Nanobody mutants against a DUF3052 domain-containing protein

The target is a DUF3052 domain-containing protein from Bacillales.

Target sequence: MGLVKKLLIKNNVHVAVVNAPESFSLPVEEFPEGVEVLPTLQPEMEFVLLFAENQAELQRYVPDILPKLKKAATLWVAYPKKSSKIKSDITRDSGWEILQEAGFVGVSLISIDDTWSAFRLRHESDRK

Starting nanobody, numbered sequentially along the chain: QVQLQESGGGLVQAGGSLRLSCAASGSISGIFVTGWYRQAPGKQRELLASITSKGYTYYADSVKDRFTISRDNAKNTVYLQINSLKPEDTAVYYCNSLKLLGGLGPEDYWGQGTQVTVSS

Predicted structure:
Amino acid sequence: MGLVKKLLIKNNVHVAVVNAPESFSLPVEEFPEGVEVLPTLQPEMEFVLLFAENQAELQRYVPDILPKLKKAATLWVAYPKKSSKIKSDITRDSGWEILQEAGFVGVSLISIDDTWSAFRLRHESDRK
Amino acid sequence: QVQLQESGGGLVQAGGSLRLSCAASGSISGIFVTGWYRQAPGKQRELLASITSKGYTYYADSVKDRFTISRDNAKNTVYLQINSLKPEDTAVYYCNSLKLLGGLGPEDYWGQGTQVTVSS
């Protein structure tokens, strides 16, 4: 399964990618119809992928992102795998406190590549 | 509505200290993170420190050895102690709080800012 499908990127979605490594890009050849990657965060974002090496980066970027999310927006946070060279205080089970305090809960986990896992979080009010 | 009022700025000599205050009033239930930012003329606003409602703190690398964020829940006030001040710390300092709004995404609130001027 390609990365775009794993990330749940749907038709006609505007996508923001925040704090990504220079080498990272979404595979545009996999995009469904009408997908656009925006150069900056905009109000009412439908899809955001944040890269955070550690909790400090979560605290740096999350306050900029959350007020700009549309209701039921798709939010992924990519964080380093334990097997990577990047030291991190984020794990699958810990380090998510700023998002948890904002009412977000983890709902799925995927692998982006050898370095990054991505954790999808959903606001409690968006539960089905 | 949340209102944030900064205070504690002023003129200070290099090496000096100030304690900045961010007092919150109004409908403050649901604030989950408050941060201190600064903006020097011609520069973008930068996050210096933040504290969550449960007490988790963050500090930017540029200030982590000199600045301390803290909270007094009885006064609904978040403080930024700024020590060993340098002329490059001269800026307007702002506080910002994020508040949960039930089933809506969070909203942010900004104070009007307090000027810190560090003379050599």
């Amino acid at each position: 399964m390609g990365l775009v499908k794993k990330l749940l990127i749907k038709n006609n979605v505007h996508v923001a990618v925040v704090n990504a490594p220079e080498s990272f890009s979404l595979p545009v050849e996999e995009f469904p119809e009408g997908v656009e990657v925006l150069p900056t965060l905009q109000p009412e974002m439908e899809f955001v992928l944040l890269f955070a090496e550690n909790q400090a980066e979560l605290q740096r970027y999350v306050p900029d992102i959350l007020p700009k999310l549309k209701k039921a927006a798709t939010l992924w946070v990519a964080y380093p795998k334990k097997s990577s060279k990047i030291k991190s205080d984020i794990t699958r089970d810990s380090g998510w406190e700023i998002l948890q305090e904002a009412g977000f809960v983890g709902v799925s986990l995927i692998s982006i590549d050898d370095t990054w896992s991505a954790f999808r979080l959903r606001h409690e009010s968006d539960r089905k | 509505q949340v209102q944030l009022q900064e205070s504690g700025g002023g003129l200070v000599q290099a090496g000096g200290s100030l304690r900045l205050s961010c007092a919150a009033s109004g409908s403050i239930s649901g604030i989950f993170v408050t941060g201190w930012y600064r903006q020097a003329p011609g520069k973008q606003r930068e996050l210096l420190a933040s504290i969550t409602s449960k007490g988790y703190t963050y500090y930017a690398d540029s200030v982590k050895d000199r600045f301390t964020i803290s909270r007094d829940n009885a006064k609904n006030t978040v403080y930024l102690q700024i020590n060993s001040l340098k002329p490059e710390d001269t800026a307007v300092y702002y506080c910002n709080s994020l508040k949960l709004l039930g089933g809506l995404g969070p909203e942010d609130y900004w104070g009007q800012g307090t000027q810190v001027t560090v003379s050599s």

All structures and changes in binding described here come from computation, not from measurement.

The starting nanobody is the first running best, and it has no reliable pose on the target, so its contacts are unknown. What does F32Y+L98M do, adding a hydroxyl to a CDR1 ring and putting flexible methionine in CDR3?

Result: The mutant is a poorer predicted binder. Its placement is also uncertain, so no contacts explain the drop.

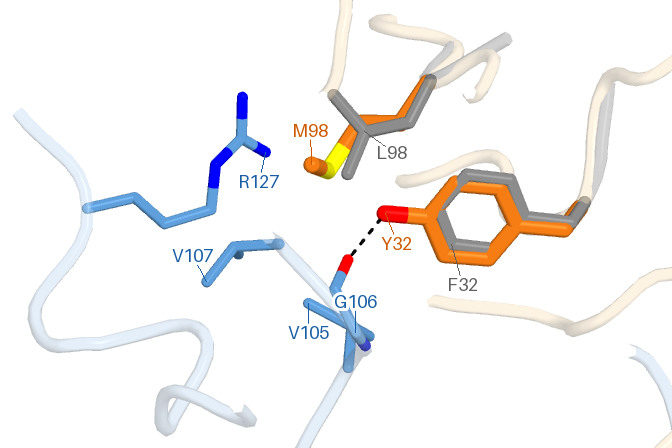
F32Y+L98M with target V105, G106, V107 and R127, binders superimposed; in close-ups, old side chains are gray, new ones orange and target residues blue. Here and below, any dashes link polar atoms that lie close in one sampled model; a bond that most other predictions lack is treated as absent in the text.

Binder T52 in CDR2 and G103 in CDR3 have no known partners. How does T52A+G103Q fare, removing a hydroxyl from one and giving the other a polar side chain?

Result: This pair makes a poorer predicted binder and is dropped. Without a dependable pose, neither mutation can be singled out.

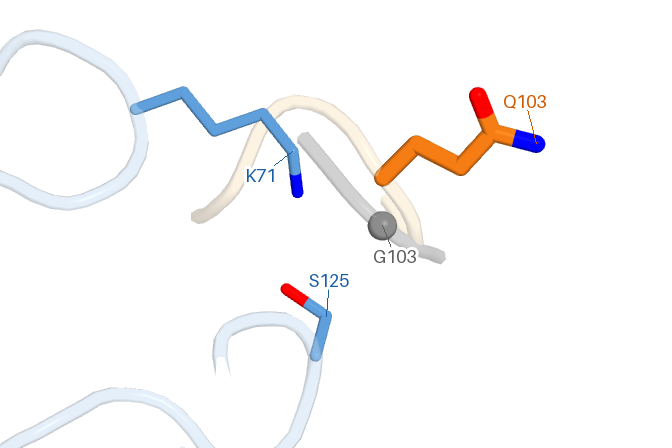
G103Q with target K71 and S125.

What happens with L98F alone, which puts an aromatic ring at a CDR3 position whose contacts are undetermined?

Result: It gives a poorer predicted binder, so leucine stays. The ring may fit less well, but the pose is too uncertain to tell.

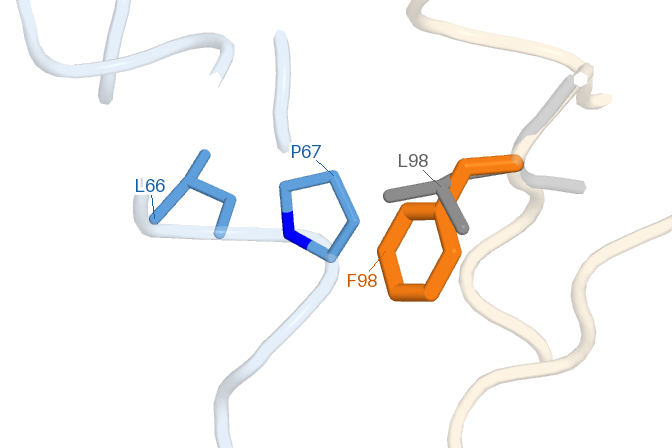
L98F with target L66 and P67, binders superimposed.

Binder S50 is a small polar residue in CDR2, also without assigned contacts. What is the effect of S50E, which adds length and negative charge?

Result: A poorer predicted binder emerges, again with no settled pose. Either size or charge could be responsible, and serine is kept.

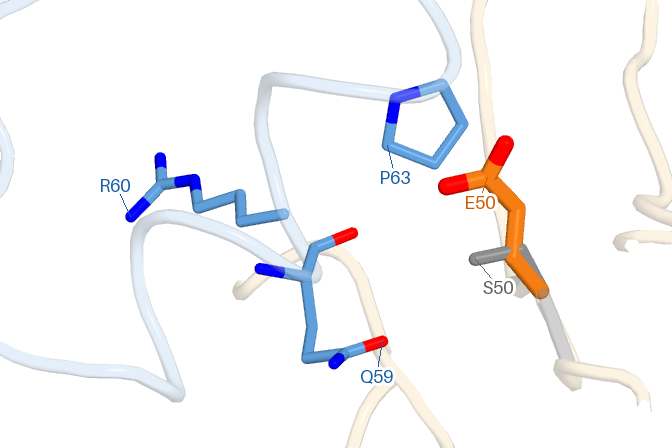
S50E with target Q59, R60 and P63, binders superimposed.

T52S+K54R keeps a hydroxyl and a positive charge at two CDR2 positions with unknown partners. How does this conservative pair compare with the running best?

Result: It is a poorer predicted binder and is set aside. No trustworthy contacts are available to show why.

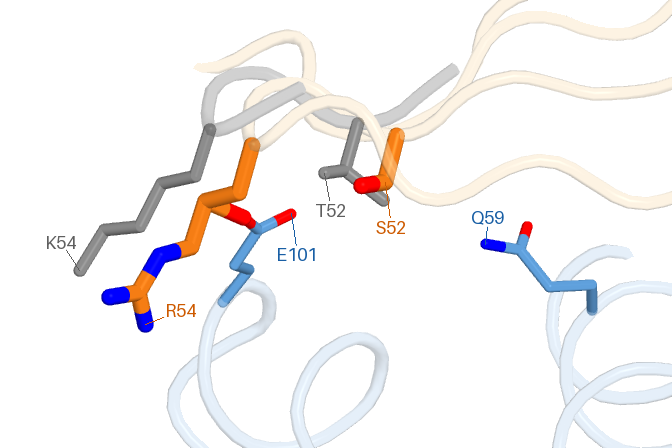
T52S+K54R with target Q59 and E101.

What about K54R+Y58M, which pairs the same arginine with the loss of an aromatic ring in CDR2? Neither old residue can be placed against the target.

Result: This mutant is also a poorer predicted binder, with an unresolved pose. K54R appears in both of these pairs but never alone, so its share is unknown.

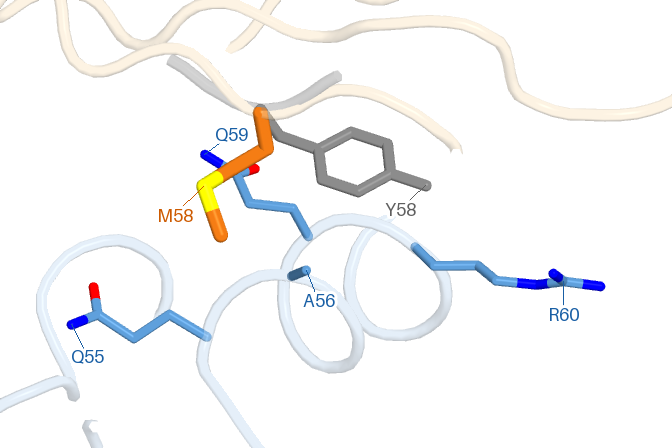
Y58M with target Q55, A56, Q59 and R60.

Binder F32 is a hydrophobic CDR1 residue with no established contacts. How does the design respond to F32K, which trades the ring for a charged chain?

Result: Lysine makes a poorer predicted binder, and the start remains the running best. The ring may supply useful nonpolar surface, though the mutant has no firm pose to confirm this.

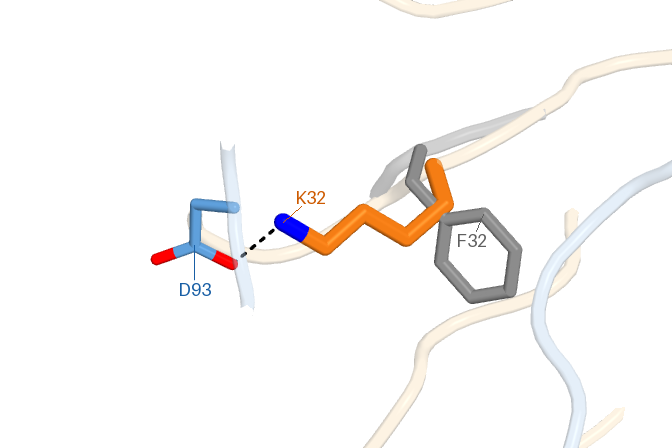
F32K with target D93, binders superimposed.

Binder G103 and P106, whose partners are likewise unknown, give CDR3 one very flexible point and one constrained point. What follows from G103H+P106V?

Result: The mutant is a far better predicted binder and becomes the running best. It has a well-defined pose, with V106 resting against target L66 and P67 while H103 only grazes target K71 and S125. Valine plausibly suits that nonpolar patch, and replacing proline may let the loop reshape, although this pair does not separate the two mutations.

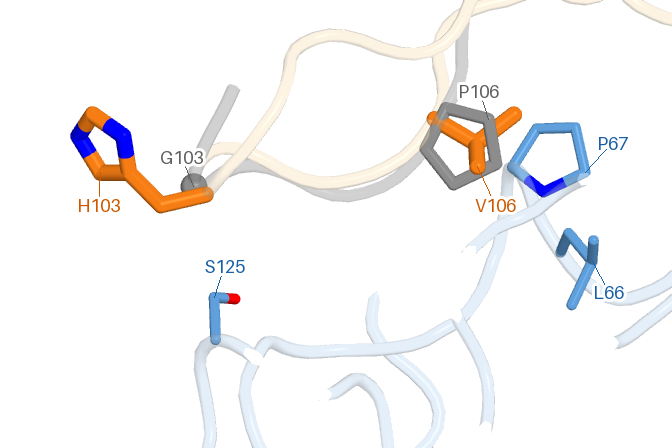
G103H+P106V with target L66, P67 and S125.

In CDR3 of the running best, H103 brushes target K71 and S125, and D108 lies against target P67. What does H103G+D108E do?

Result: It is about as good a predicted binder, and the running best stands. G103 forms a backbone hydrogen bond to target H123, binder L104 gains contact with target K71, and E108 has no lasting partner. Since histidine can be removed here at no clear cost, V106 probably explains much of the earlier gain, unless D108E is compensating.

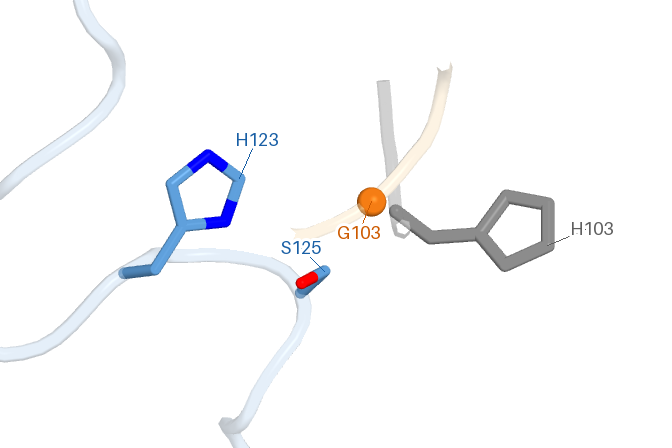
H103G with target H123 and S125.

Binder F32 sits against target L66, E101 and A102, and L100 in CDR3 also touches A102. How does exchanging their side chains, F32L+L100F, turn out?

Result: The exchange yields a far poorer predicted binder, which can no longer be placed reliably. Leucine may fail to fill the space of the F32 ring, or phenylalanine may crowd target A102, or both. Neither mutation is kept.

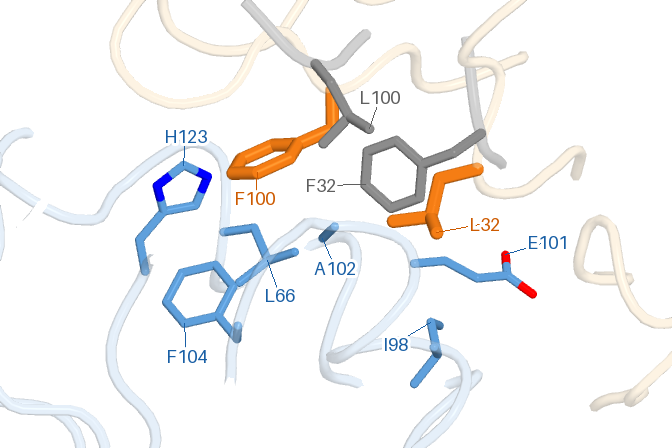
F32L+L100F with target L66, I98, E101, A102, F104 and H123.

Binder L98 contacts target P63, while H103 lies at the edge of target K71 and S125. What happens when L98K+H103D puts a charge at both CDR3 positions?

Result: The mutant is a far poorer predicted binder. This is despite D103 forming a salt bridge with target K71, a backbone hydrogen bond to H123, and a hydrogen bond and close contact with S125. K98 still meets target P63, but binder D108 loses target P67. The cost of holding lysine against a nonpolar surface may outweigh the new bonds, though aspartate could also contribute to the loss.

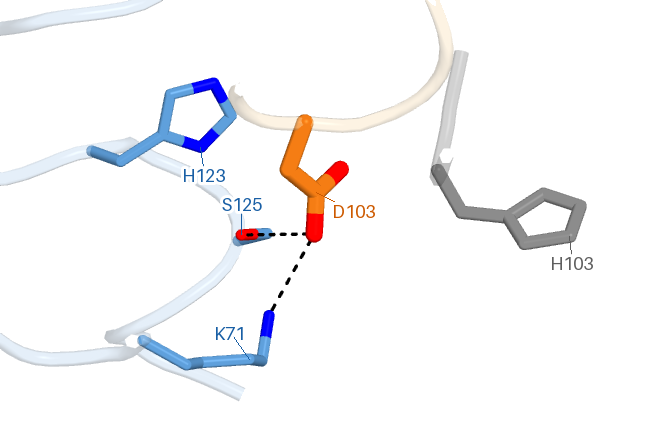
H103D with target K71, H123 and S125, binders superimposed.

How does H103E fare alone, placing an acid where histidine lightly touches target K71 and S125?

Result: Glutamate gives a poorer predicted binder, so histidine stays. E103 leans on target S125 without forming a salt bridge to K71. The contacts do not clearly explain the loss, but they show that a nearby opposite charge does not guarantee an ion pair.

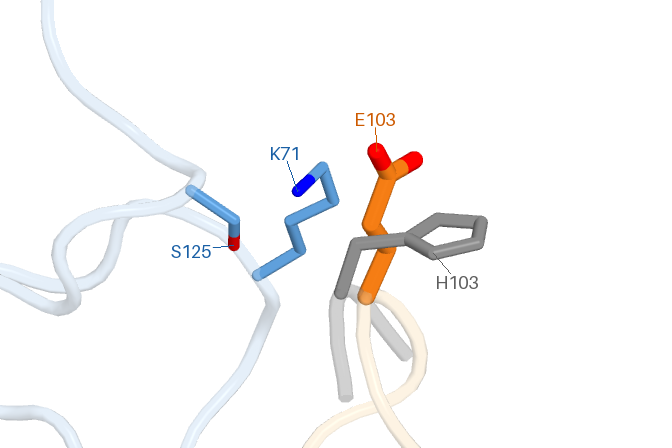
H103E with target K71 and S125.

Binder S53 in CDR2 hydrogen bonds to target E101, and V106 covers target L66 and P67. What is the effect of S53D+V106I?

Result: The pair produces a poorer predicted binder and is not kept. D53 makes a backbone hydrogen bond to target E101 but brings its own negative charge close to that acid. I106 touches target L66 and no longer P67. Charge repulsion and an altered hydrophobic fit are both plausible causes.

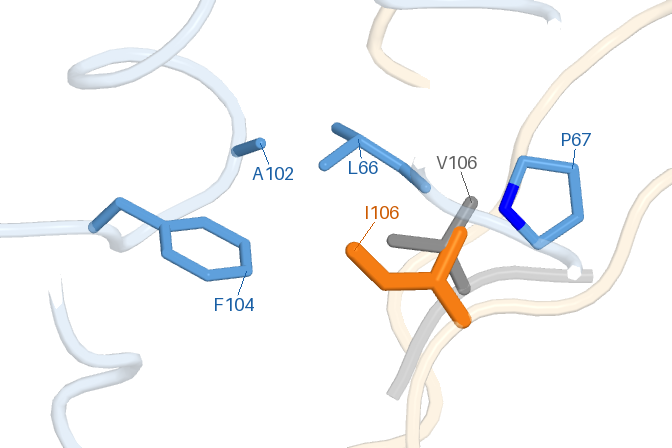
V106I with target L66, P67, A102 and F104.

Binder D108 is a charged residue resting on the nonpolar ring of target P67. What does the hydrophobic replacement D108V do?

Result: Predicted binding is essentially unchanged, and D108 is retained. Valine touches the same proline. Together with the mutant containing D108E, this suggests a tolerant position that contributes little through its charge.

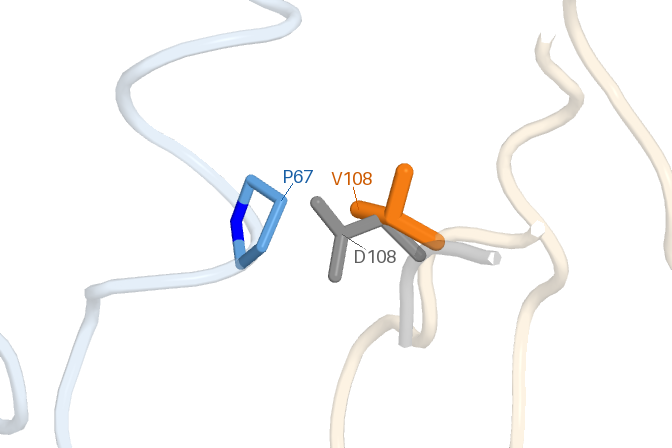
D108V with target P67.

Binder Y58 lies across target A56, Q59 and R60, and L98 meets target P63. How does Y58K+L98K compare with the running best?

Result: It is a far poorer predicted binder, with no dependable pose. The lysines replace side chains suited to packing along this helix and may be repelled by target R60. Both mutants containing L98K fall sharply, which casts suspicion on it without isolating it.

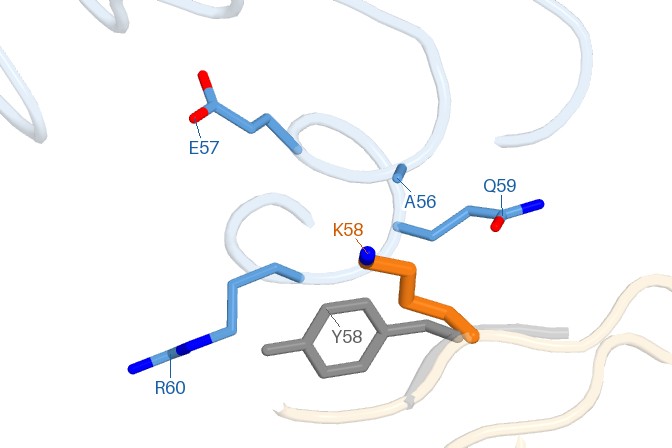
Y58K with target A56, E57, Q59 and R60, binders superimposed.

Binder L100 rests on target A102. What happens with L100S, which replaces this hydrophobic CDR3 side chain with a small hydroxyl-bearing one?

Result: Serine makes a far better predicted binder, which becomes the running best. S100 stays in contact with target A102 and adds a hydrogen bond to its backbone. Elsewhere, binder V33 now meets target I98, S50 gains a hydrogen bond to target Q59, and H103 gains a backbone hydrogen bond to target S125. The smaller residue probably satisfies an exposed backbone group while letting all three loops settle more closely.

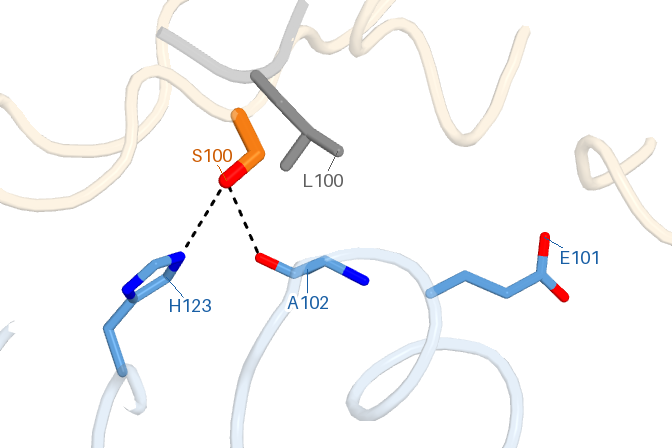
L100S with target E101, A102 and H123.

The best design overall carries L100S+G103H+P106V. It is a far better predicted binder than the start, and its interface is modelled with confidence.

Final sequence: QVQLQESGGGLVQAGGSLRLSCAASGSISGIFVTGWYRQAPGKQRELLASITSKGYTYYADSVKDRFTISRDNAKNTVYLQINSLKPEDTAVYYCNSLKSLGHLGVEDYWGQGTQVTVSS

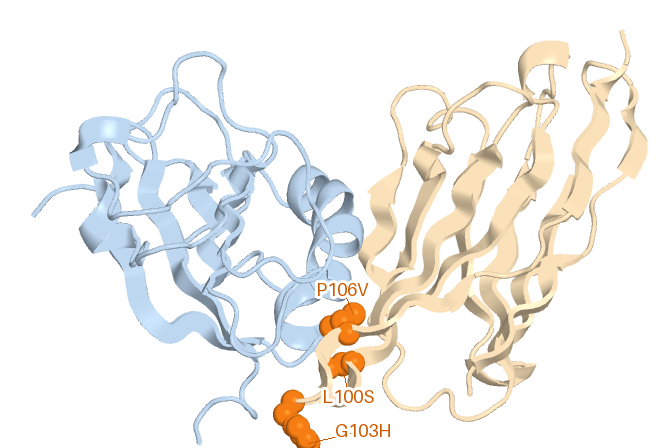
The whole final complex, with the target pale blue, the binder pale orange and the side chains that differ from the start as orange spheres.

Against this target, the predictions favor nonpolar side chains of the right size over the helical patch formed by target P63, L66 and P67. Binder V106 covers L66 and P67, binder L98 covers P63 and P67, and the ring of binder F32 spans L66, E101 and A102. Beside them, binder position 100 does better with a small serine that can hydrogen bond to the backbone of target A102 than with leucine.

They also favor leaving CDR2 as it is. Binder T52, S53 and K54 surround target E101 with side-chain or backbone hydrogen bonds, S50 and Y56 hydrogen bond to target Q59, and aromatic Y58 lies along target A56, Q59 and R60, with framework L47 also touching R60. Binder position 108 appears permissive, and position 103 seems to accept histidine or glycine.

The predictions disfavor lysine at binder position 32, phenylalanine at 98, and glutamate at 50 or 103. With less certainty, because these mutations come only in pairs, they also argue against lysine at 58 or 98, a bulky ring at 100, and an acid at 53 next to target E101.